Scientist: The target is an Rrf2 family transcriptional regulator from the Terrabacteria group, possibly just one domain of it. Its sequence is: MATKSQFAVAIHILTLLSLAADEAITSEYIGGSVNTNPVFIRRILGMLSRAGLVTSQPGVGGGWRLVREPTSISLLDVYRAIEDDRLLSLPHSTPNPDCLIGRNIQRTLTVYFGEAERAFEQALAQQTIAQVLETASEDTYSQKR

The starting design is a 63-residue minibinder: NSRDLQERIHRLMVEIRRYYLRLKELERNGEDDSPEYRRLLERKQELRAEMREVEAEFEAANQ

Where is the site?

Colleague: It centres on the target's loop from Ala21 to Thr26, which carries the acidic Asp22 and Glu23. Helical residues flank it: Ser18, Leu19 and Ala20 before it, and Glu28, Tyr29, Gly32 and Ser33 after. Gly61 and Leu133 complete the site, and the binder faces it with two helices. All structures and outcomes here are computed rather than measured, so they may be mistaken.

Scientist: Each trial is compared with the parent sequence, the best design so far. What happens with R17H and R52H?

Colleague: The predicted effect is negative. In the parent sequence, Arg17 hydrogen-bonds to the backbone of target Ser18 and rests against Leu19 and Leu133, while the binder's Arg52 only grazes target Gly61. Histidine is shorter and mostly neutral, so it may lack the reach, but the variant cannot be placed reliably enough to tell.

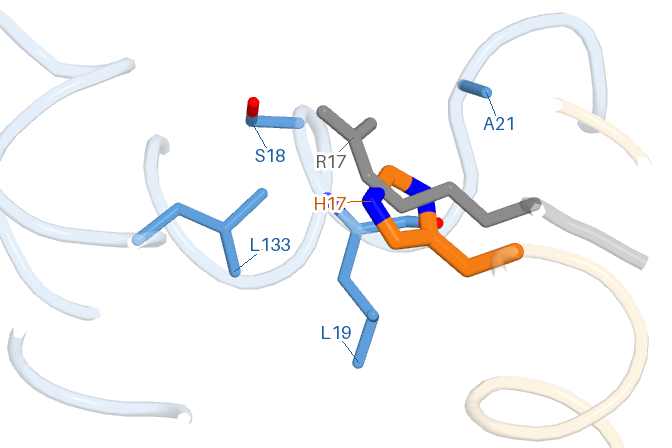
R17H beside target Ser18, Leu19, Ala21 and Leu133, with the old side chain gray, the new one orange and target residues blue. In every panel, a dashed line is a polar contact in that particular model; the discussion ignores those that don't recur across predictions.

Scientist: What about M13L with E59A?

Colleague: Their predicted effect is positive, and both enter the parent sequence. On the binder's first helix, Leu13 keeps methionine's contacts with target Leu19 and Tyr29 and adds Ala20 and Ile25. On the second, Ala59 lies against target Glu28, where glutamate had put like charges close together. Binder Ile16 also gains contact with target Glu23. Fuller packing and less repulsion could both contribute.

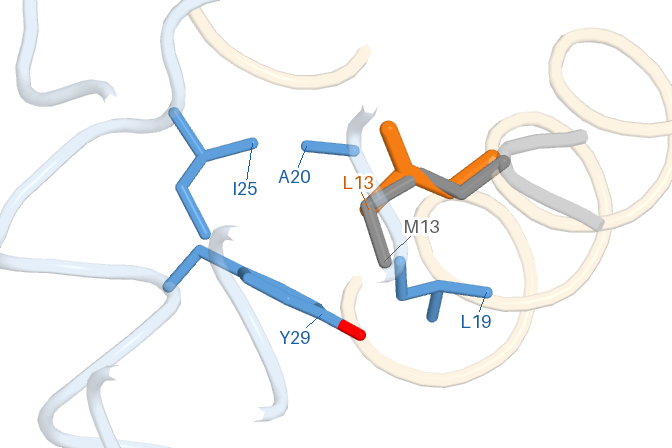
M13L with target Leu19, Ala20, Ile25 and Tyr29.

Scientist: And I9L with E55L?

Colleague: That pair has a negative predicted effect. Binder position 9 meets target Tyr29 with either side chain. Binder Glu55, however, hydrogen-bonds to the backbone of target Thr26, whereas leucine cannot and hardly reaches it. That lost bond is a plausible cost, though the swaps aren't separated.

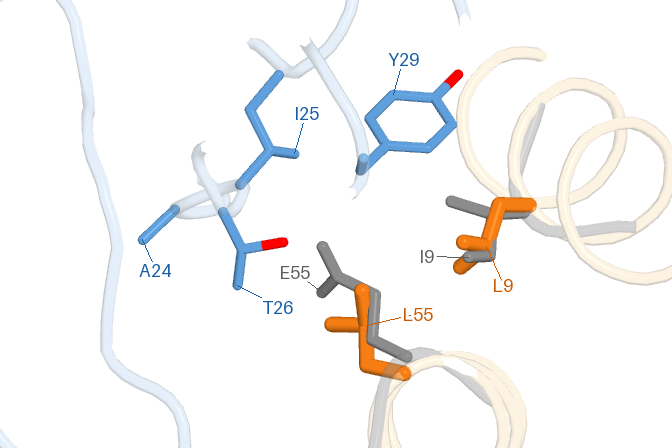
E55L and I9L with target Ala24, Ile25, Thr26 and Tyr29.

Scientist: Suppose I9L comes with Y20K and F58V.

Colleague: The predicted effect is strongly negative, and the binder's placement becomes uncertain. In the parent sequence, Ile9 touches target Tyr29, Tyr20 covers target Ala21 and Asp22, and Phe58 lies against target Glu28 and Tyr29. Removing both rings may sacrifice packing surface, but the new contacts are unknown.

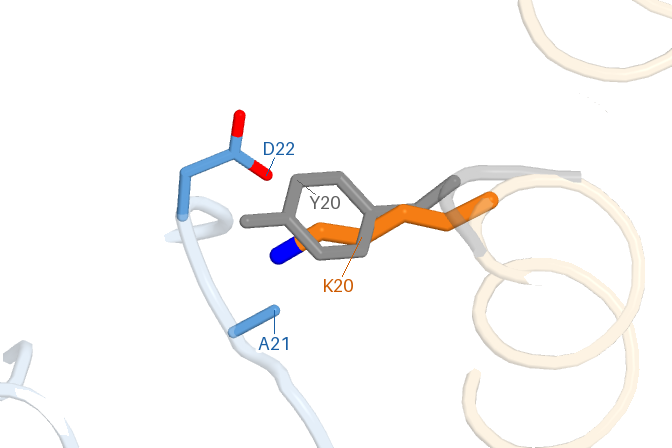
Y20K with target Ala21 and Asp22.

Scientist: How do Y20E, R48N and E55V fare?

Colleague: A large negative effect is predicted, again without a dependable binding arrangement. The binder gives up Tyr20's ring, Arg48's salt bridge to target Glu23 and Glu55's bond to target Thr26. Adding an acid and removing a positive charge near the target's acidic loop probably suits it poorly.

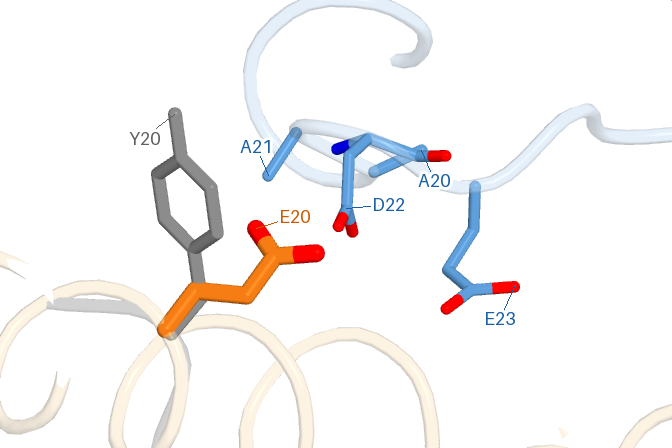
Y20E, laid onto the earlier design's pose, with target Ala20, Ala21, Asp22 and Glu23.

Scientist: What do Q6L and K44P do?

Colleague: Their predicted effect is negative, by a wide margin. Binder Leu6 still touches target Tyr29 and Gly32, but lacks glutamine's hydrogen bond to the Tyr29 backbone. Binder Pro44 loses lysine's salt bridges to target Asp22 and Glu23, and proline may also distort the second helix. The binder's Ile16 loses contact with target Glu23 too.

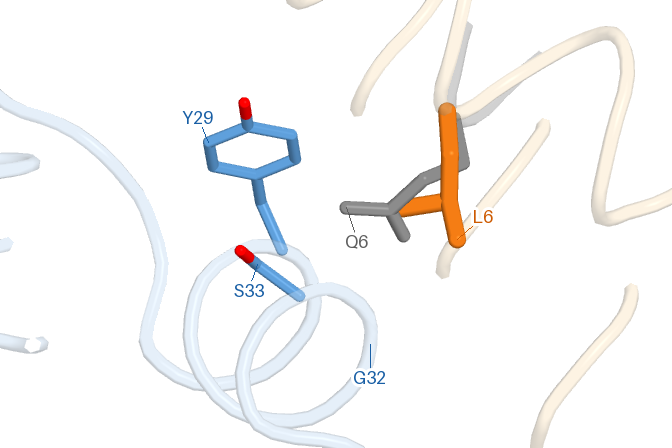
Q6L with target Tyr29, Gly32 and Ser33.

Scientist: Take Q6R together with V14S.

Colleague: Here the predicted effect is strongly negative. Binder Arg6 only skims target Tyr29, Gly32 and Ser33, losing glutamine's packing and backbone bond. Binder position 14 is marginal to target Leu19 either way, though serine may make the helix less stable. Binder Arg17 picks up target Leu133, while binder Ile16 leaves target Glu23.

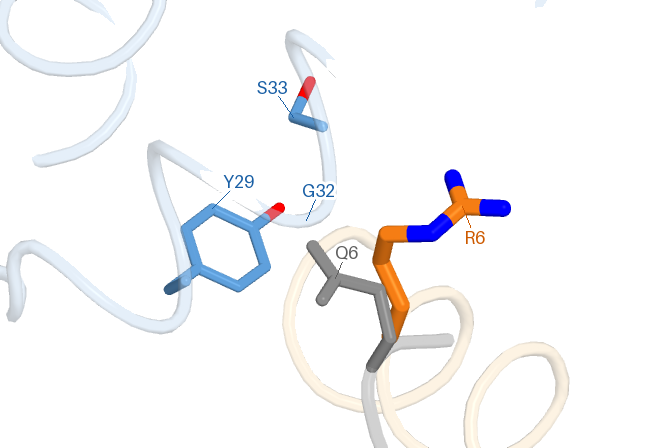
Q6R with target Tyr29, Gly32 and Ser33.

Scientist: How about L13H and F58M?

Colleague: The prediction is for a negative effect. Binder His13 keeps target Leu19, Ile25 and Tyr29 but loses Ala20, and its polar ring may suit that hydrophobic patch less well. Binder Met58 keeps target Glu28 but no longer meets Tyr29. Packing thins at both positions.

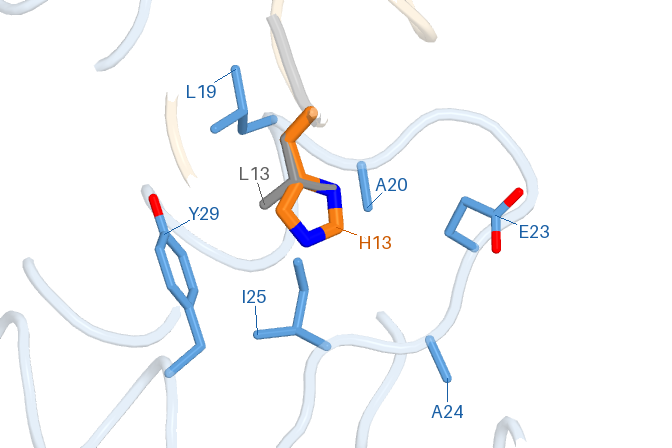
L13H with target Leu19, Ala20, Glu23, Ala24, Ile25 and Tyr29.

Scientist: What comes of I16W with K44A?

Colleague: A negative predicted effect. Binder Trp16 retains the contact with target Glu23, adds Ala20 and hydrogen-bonds to its backbone, and binder Arg17 reaches target Leu133. But binder Ala44 cannot form lysine's salt bridges to target Asp22 and Glu23. That loss may outweigh the gains, although tryptophan's own effect is unknown.

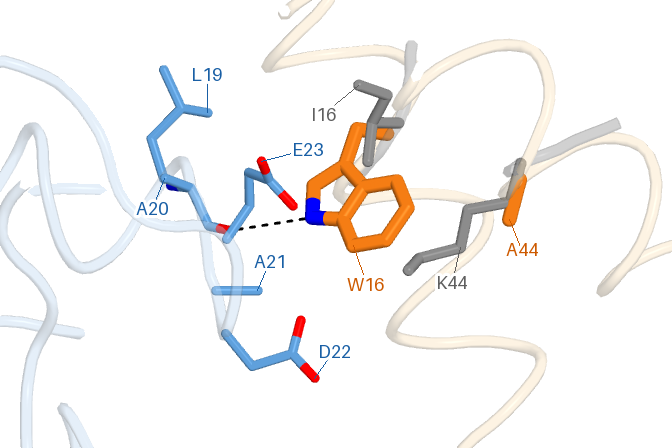
I16W and K44A with target Leu19, Ala20, Ala21, Asp22 and Glu23.

Scientist: And the combination of L13I, Y20K and M51N?

Colleague: Its predicted effect is large and negative. Binder Ile13 misses target Ile25, and binder Asn51 loses methionine's contact with target Glu23. Binder Lys20 forms a salt bridge to target Asp22 but gives up Ala21, while the bridges from binder Lys44 disappear. The new charge seems to displace existing pairings rather than add to them.

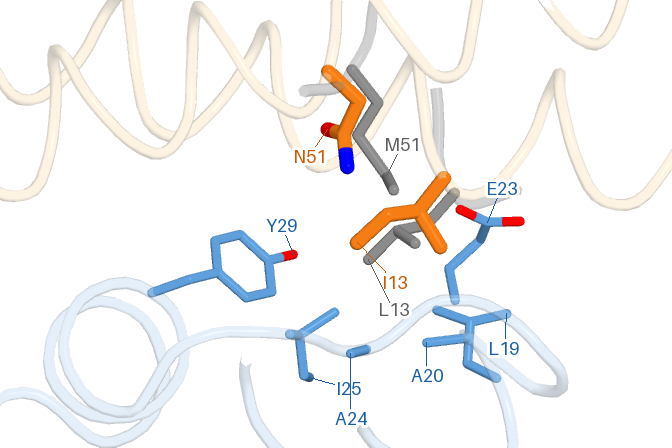
L13I and M51N with target Leu19, Ala20, Glu23, Ala24, Ile25 and Tyr29.

Scientist: What if L13W is paired with M51I?

Colleague: The predicted effect comes out negative. Binder Trp13 keeps leucine's partners and adds target Glu23, but the binder's Ile51 and Ile16 are both out of steady contact with that glutamate. Binder Arg17 gains target Leu133, and binder Arg48 bonds to the backbone of target Ala24. The bulky ring may crowd its neighbours, but these mixed changes don't clearly explain the result.

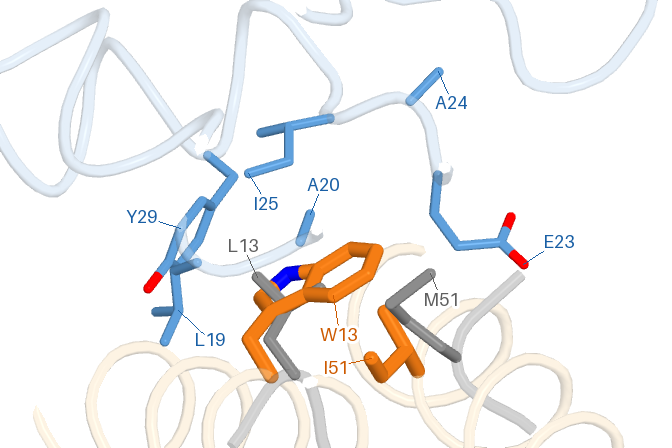
L13W and M51I with target Leu19, Ala20, Glu23, Ala24, Ile25 and Tyr29.

Scientist: What does R48E do alone?

Colleague: This swap has a negative predicted effect. Binder Glu48 still touches target Glu23, but arginine's salt bridge gives way to like charges near Asp22 and Glu23. Binder Lys44 also loses its bridge to target Glu23, and binder Ile16 its contact there. With nothing else swapped, this is good evidence that the loop disfavors an acid opposite it.

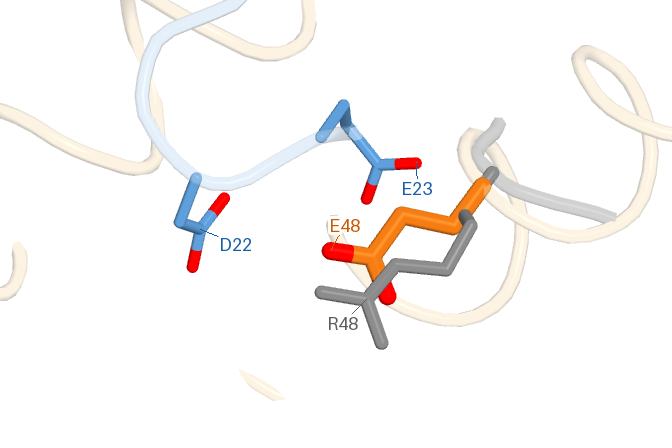
R48E with target Asp22 and Glu23.

Scientist: How does H10F with E55Q turn out?

Colleague: The predicted effect is positive, so the parent sequence takes both. Binder Phe10 settles against target Leu19, which histidine only brushed. Binder Gln55 keeps the bond to the backbone of target Thr26, adds bonds to its side chain and the Ala24 backbone, and nestles against Ile25 and Thr26. Unlike glutamate, its amide can donate hydrogen bonds as well as accept them, which may help. The pair gains even though binder Gln6 loses its bond to target Tyr29.

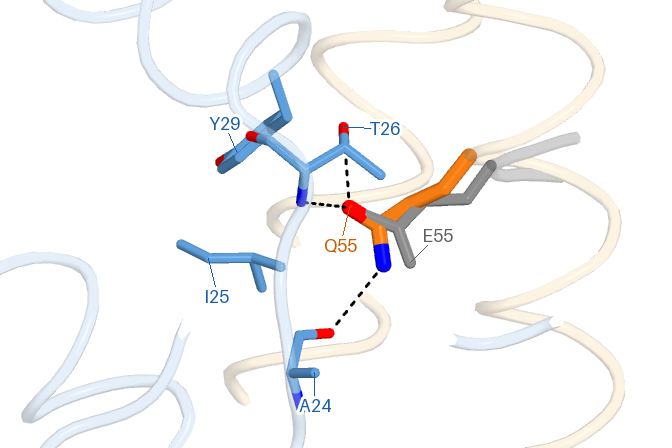
E55Q with target Ala24, Ile25, Thr26 and Tyr29.

Scientist: Consider Q6N and R17K.

Colleague: They have a strongly negative predicted effect, leaving no trustworthy placement. In the parent sequence, Gln6 lies against target Tyr29 and Gly32, while Arg17 touches target Leu19 and bonds to the Ser18 backbone. Asparagine is shorter than glutamine, and lysine lacks arginine's broad hydrogen-bonding tip, so similar chemistry may not preserve the fit.

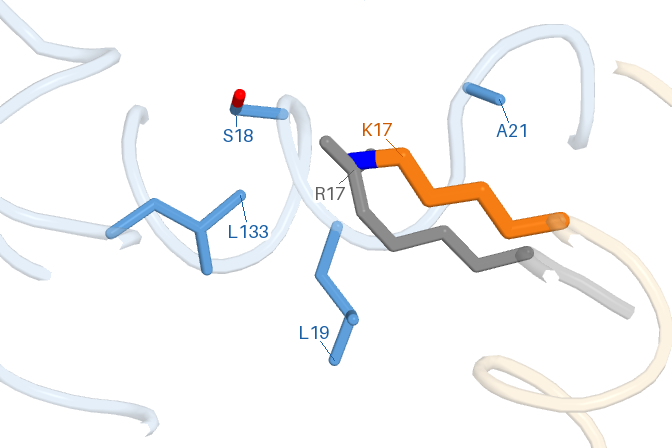
R17K with target Ser18, Leu19, Ala21 and Leu133.

Scientist: And F58L by itself?

Colleague: Its predicted effect is positive, and it joins the parent sequence. Binder Leu58 meets target Glu28 and Tyr29 just as phenylalanine did, and binder Gln6 regains its bond to the Tyr29 backbone. Perhaps leucine covers both residues while letting the helices sit more comfortably, though its own contacts don't explain the gain.

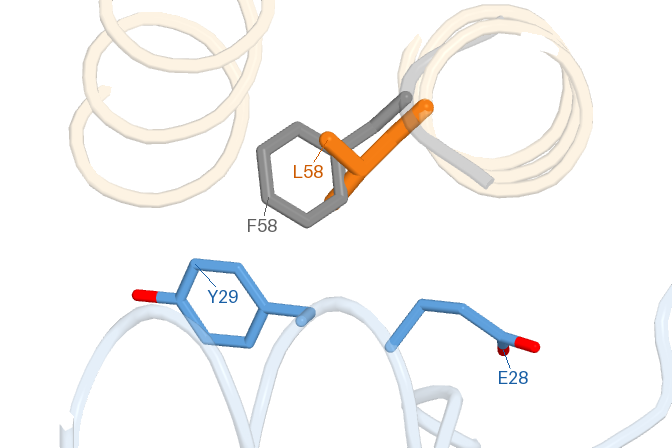
F58L with target Glu28 and Tyr29.

Scientist: What happens with Q55H and L58Y?

Colleague: The effect is predicted to be negative, and large. Binder His55 keeps the bonds to target Thr26 and the contact with Ile25, and adds Tyr29, but loses the Ala24 bond. Binder Tyr58 still meets target Glu28 and Tyr29. Meanwhile, binder Leu13 loses target Tyr29, and binder Gln6 shifts its backbone bond from target Tyr29 to Gly32. The new rings may disturb the fit around that tyrosine.

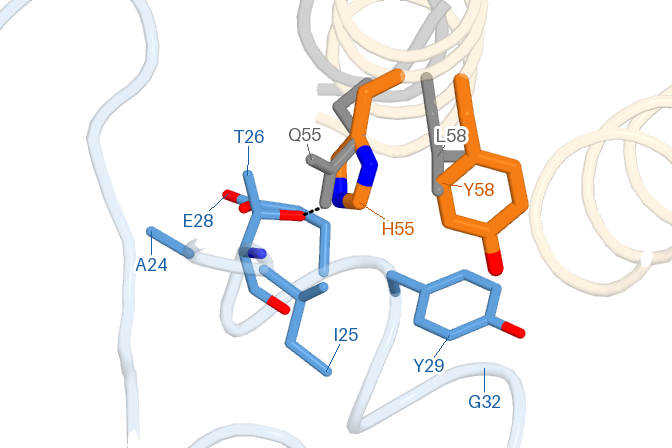
Q55H and L58Y with target Ala24, Ile25, Thr26, Glu28, Tyr29 and Gly32.

Scientist: How about R11E, D32T and M51L?

Colleague: Together they give a positive predicted effect and are carried forward. Binder positions 11 and 32, the latter in a loop, have no lasting target contact before or after. Binder Leu51 lies against target Glu23, as methionine did. The contacts offer no explanation, and no single swap can take the credit.

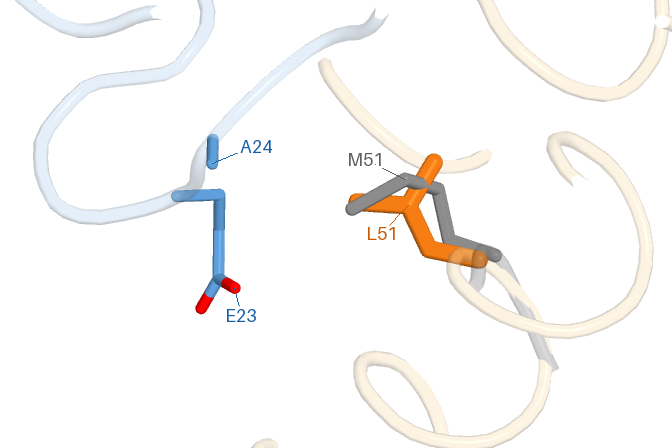
M51L with target Glu23 and Ala24.

Scientist: Which design is best overall?

Colleague: That last one, carrying H10F, R11E, M13L, D32T, M51L, E55Q, F58L and E59A. It is predicted to be far better than the start, with a confidently modelled interface. Its sequence is: NSRDLQERIFELLVEIRRYYLRLKELERNGETDSPEYRRLLERKQELRAELREVQAELAAANQ

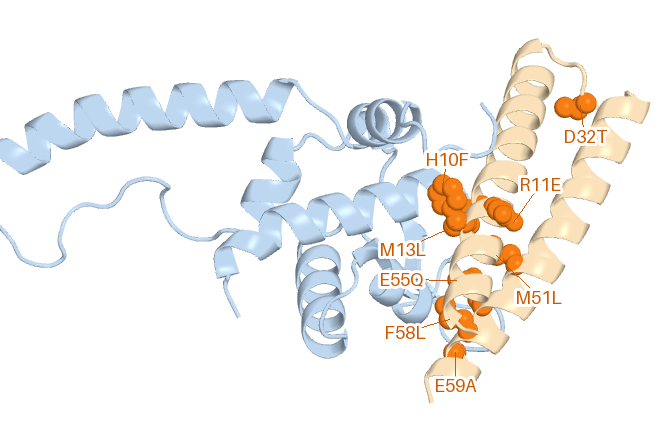
The whole final complex, with the target pale blue, the binder pale orange and side chains that differ from the start as orange spheres.

Scientist: So what does this target want from a binder?

Colleague: The predictions favor hydrophobic side chains on the first helix, with binder Ile9, Phe10 and Leu13 covering the patch formed by target Leu19, Ala20, Ile25 and Tyr29. Opposite target Asp22 and Glu23, they favor positive charges at binder Lys44 and Arg48, with Ile16, Tyr20 and Leu51 packing alongside. The binder's Gln6, Arg17 and Gln55 supply hydrogen bonds to the target backbone, at Tyr29, Ser18 and the Ala24 to Thr26 stretch respectively. Near target Glu28, the favored binder residues are the uncharged Leu58 and Ala59.

The predictions argue against acids facing the target's acidic residues, loss of the binder's salt bridges, proline within its helices, and rings at binder positions 13, 55 and 58. The evidence is most direct for arginine over glutamate at binder position 48 and leucine over phenylalanine at 58, since the other preferences are inferred from combined swaps.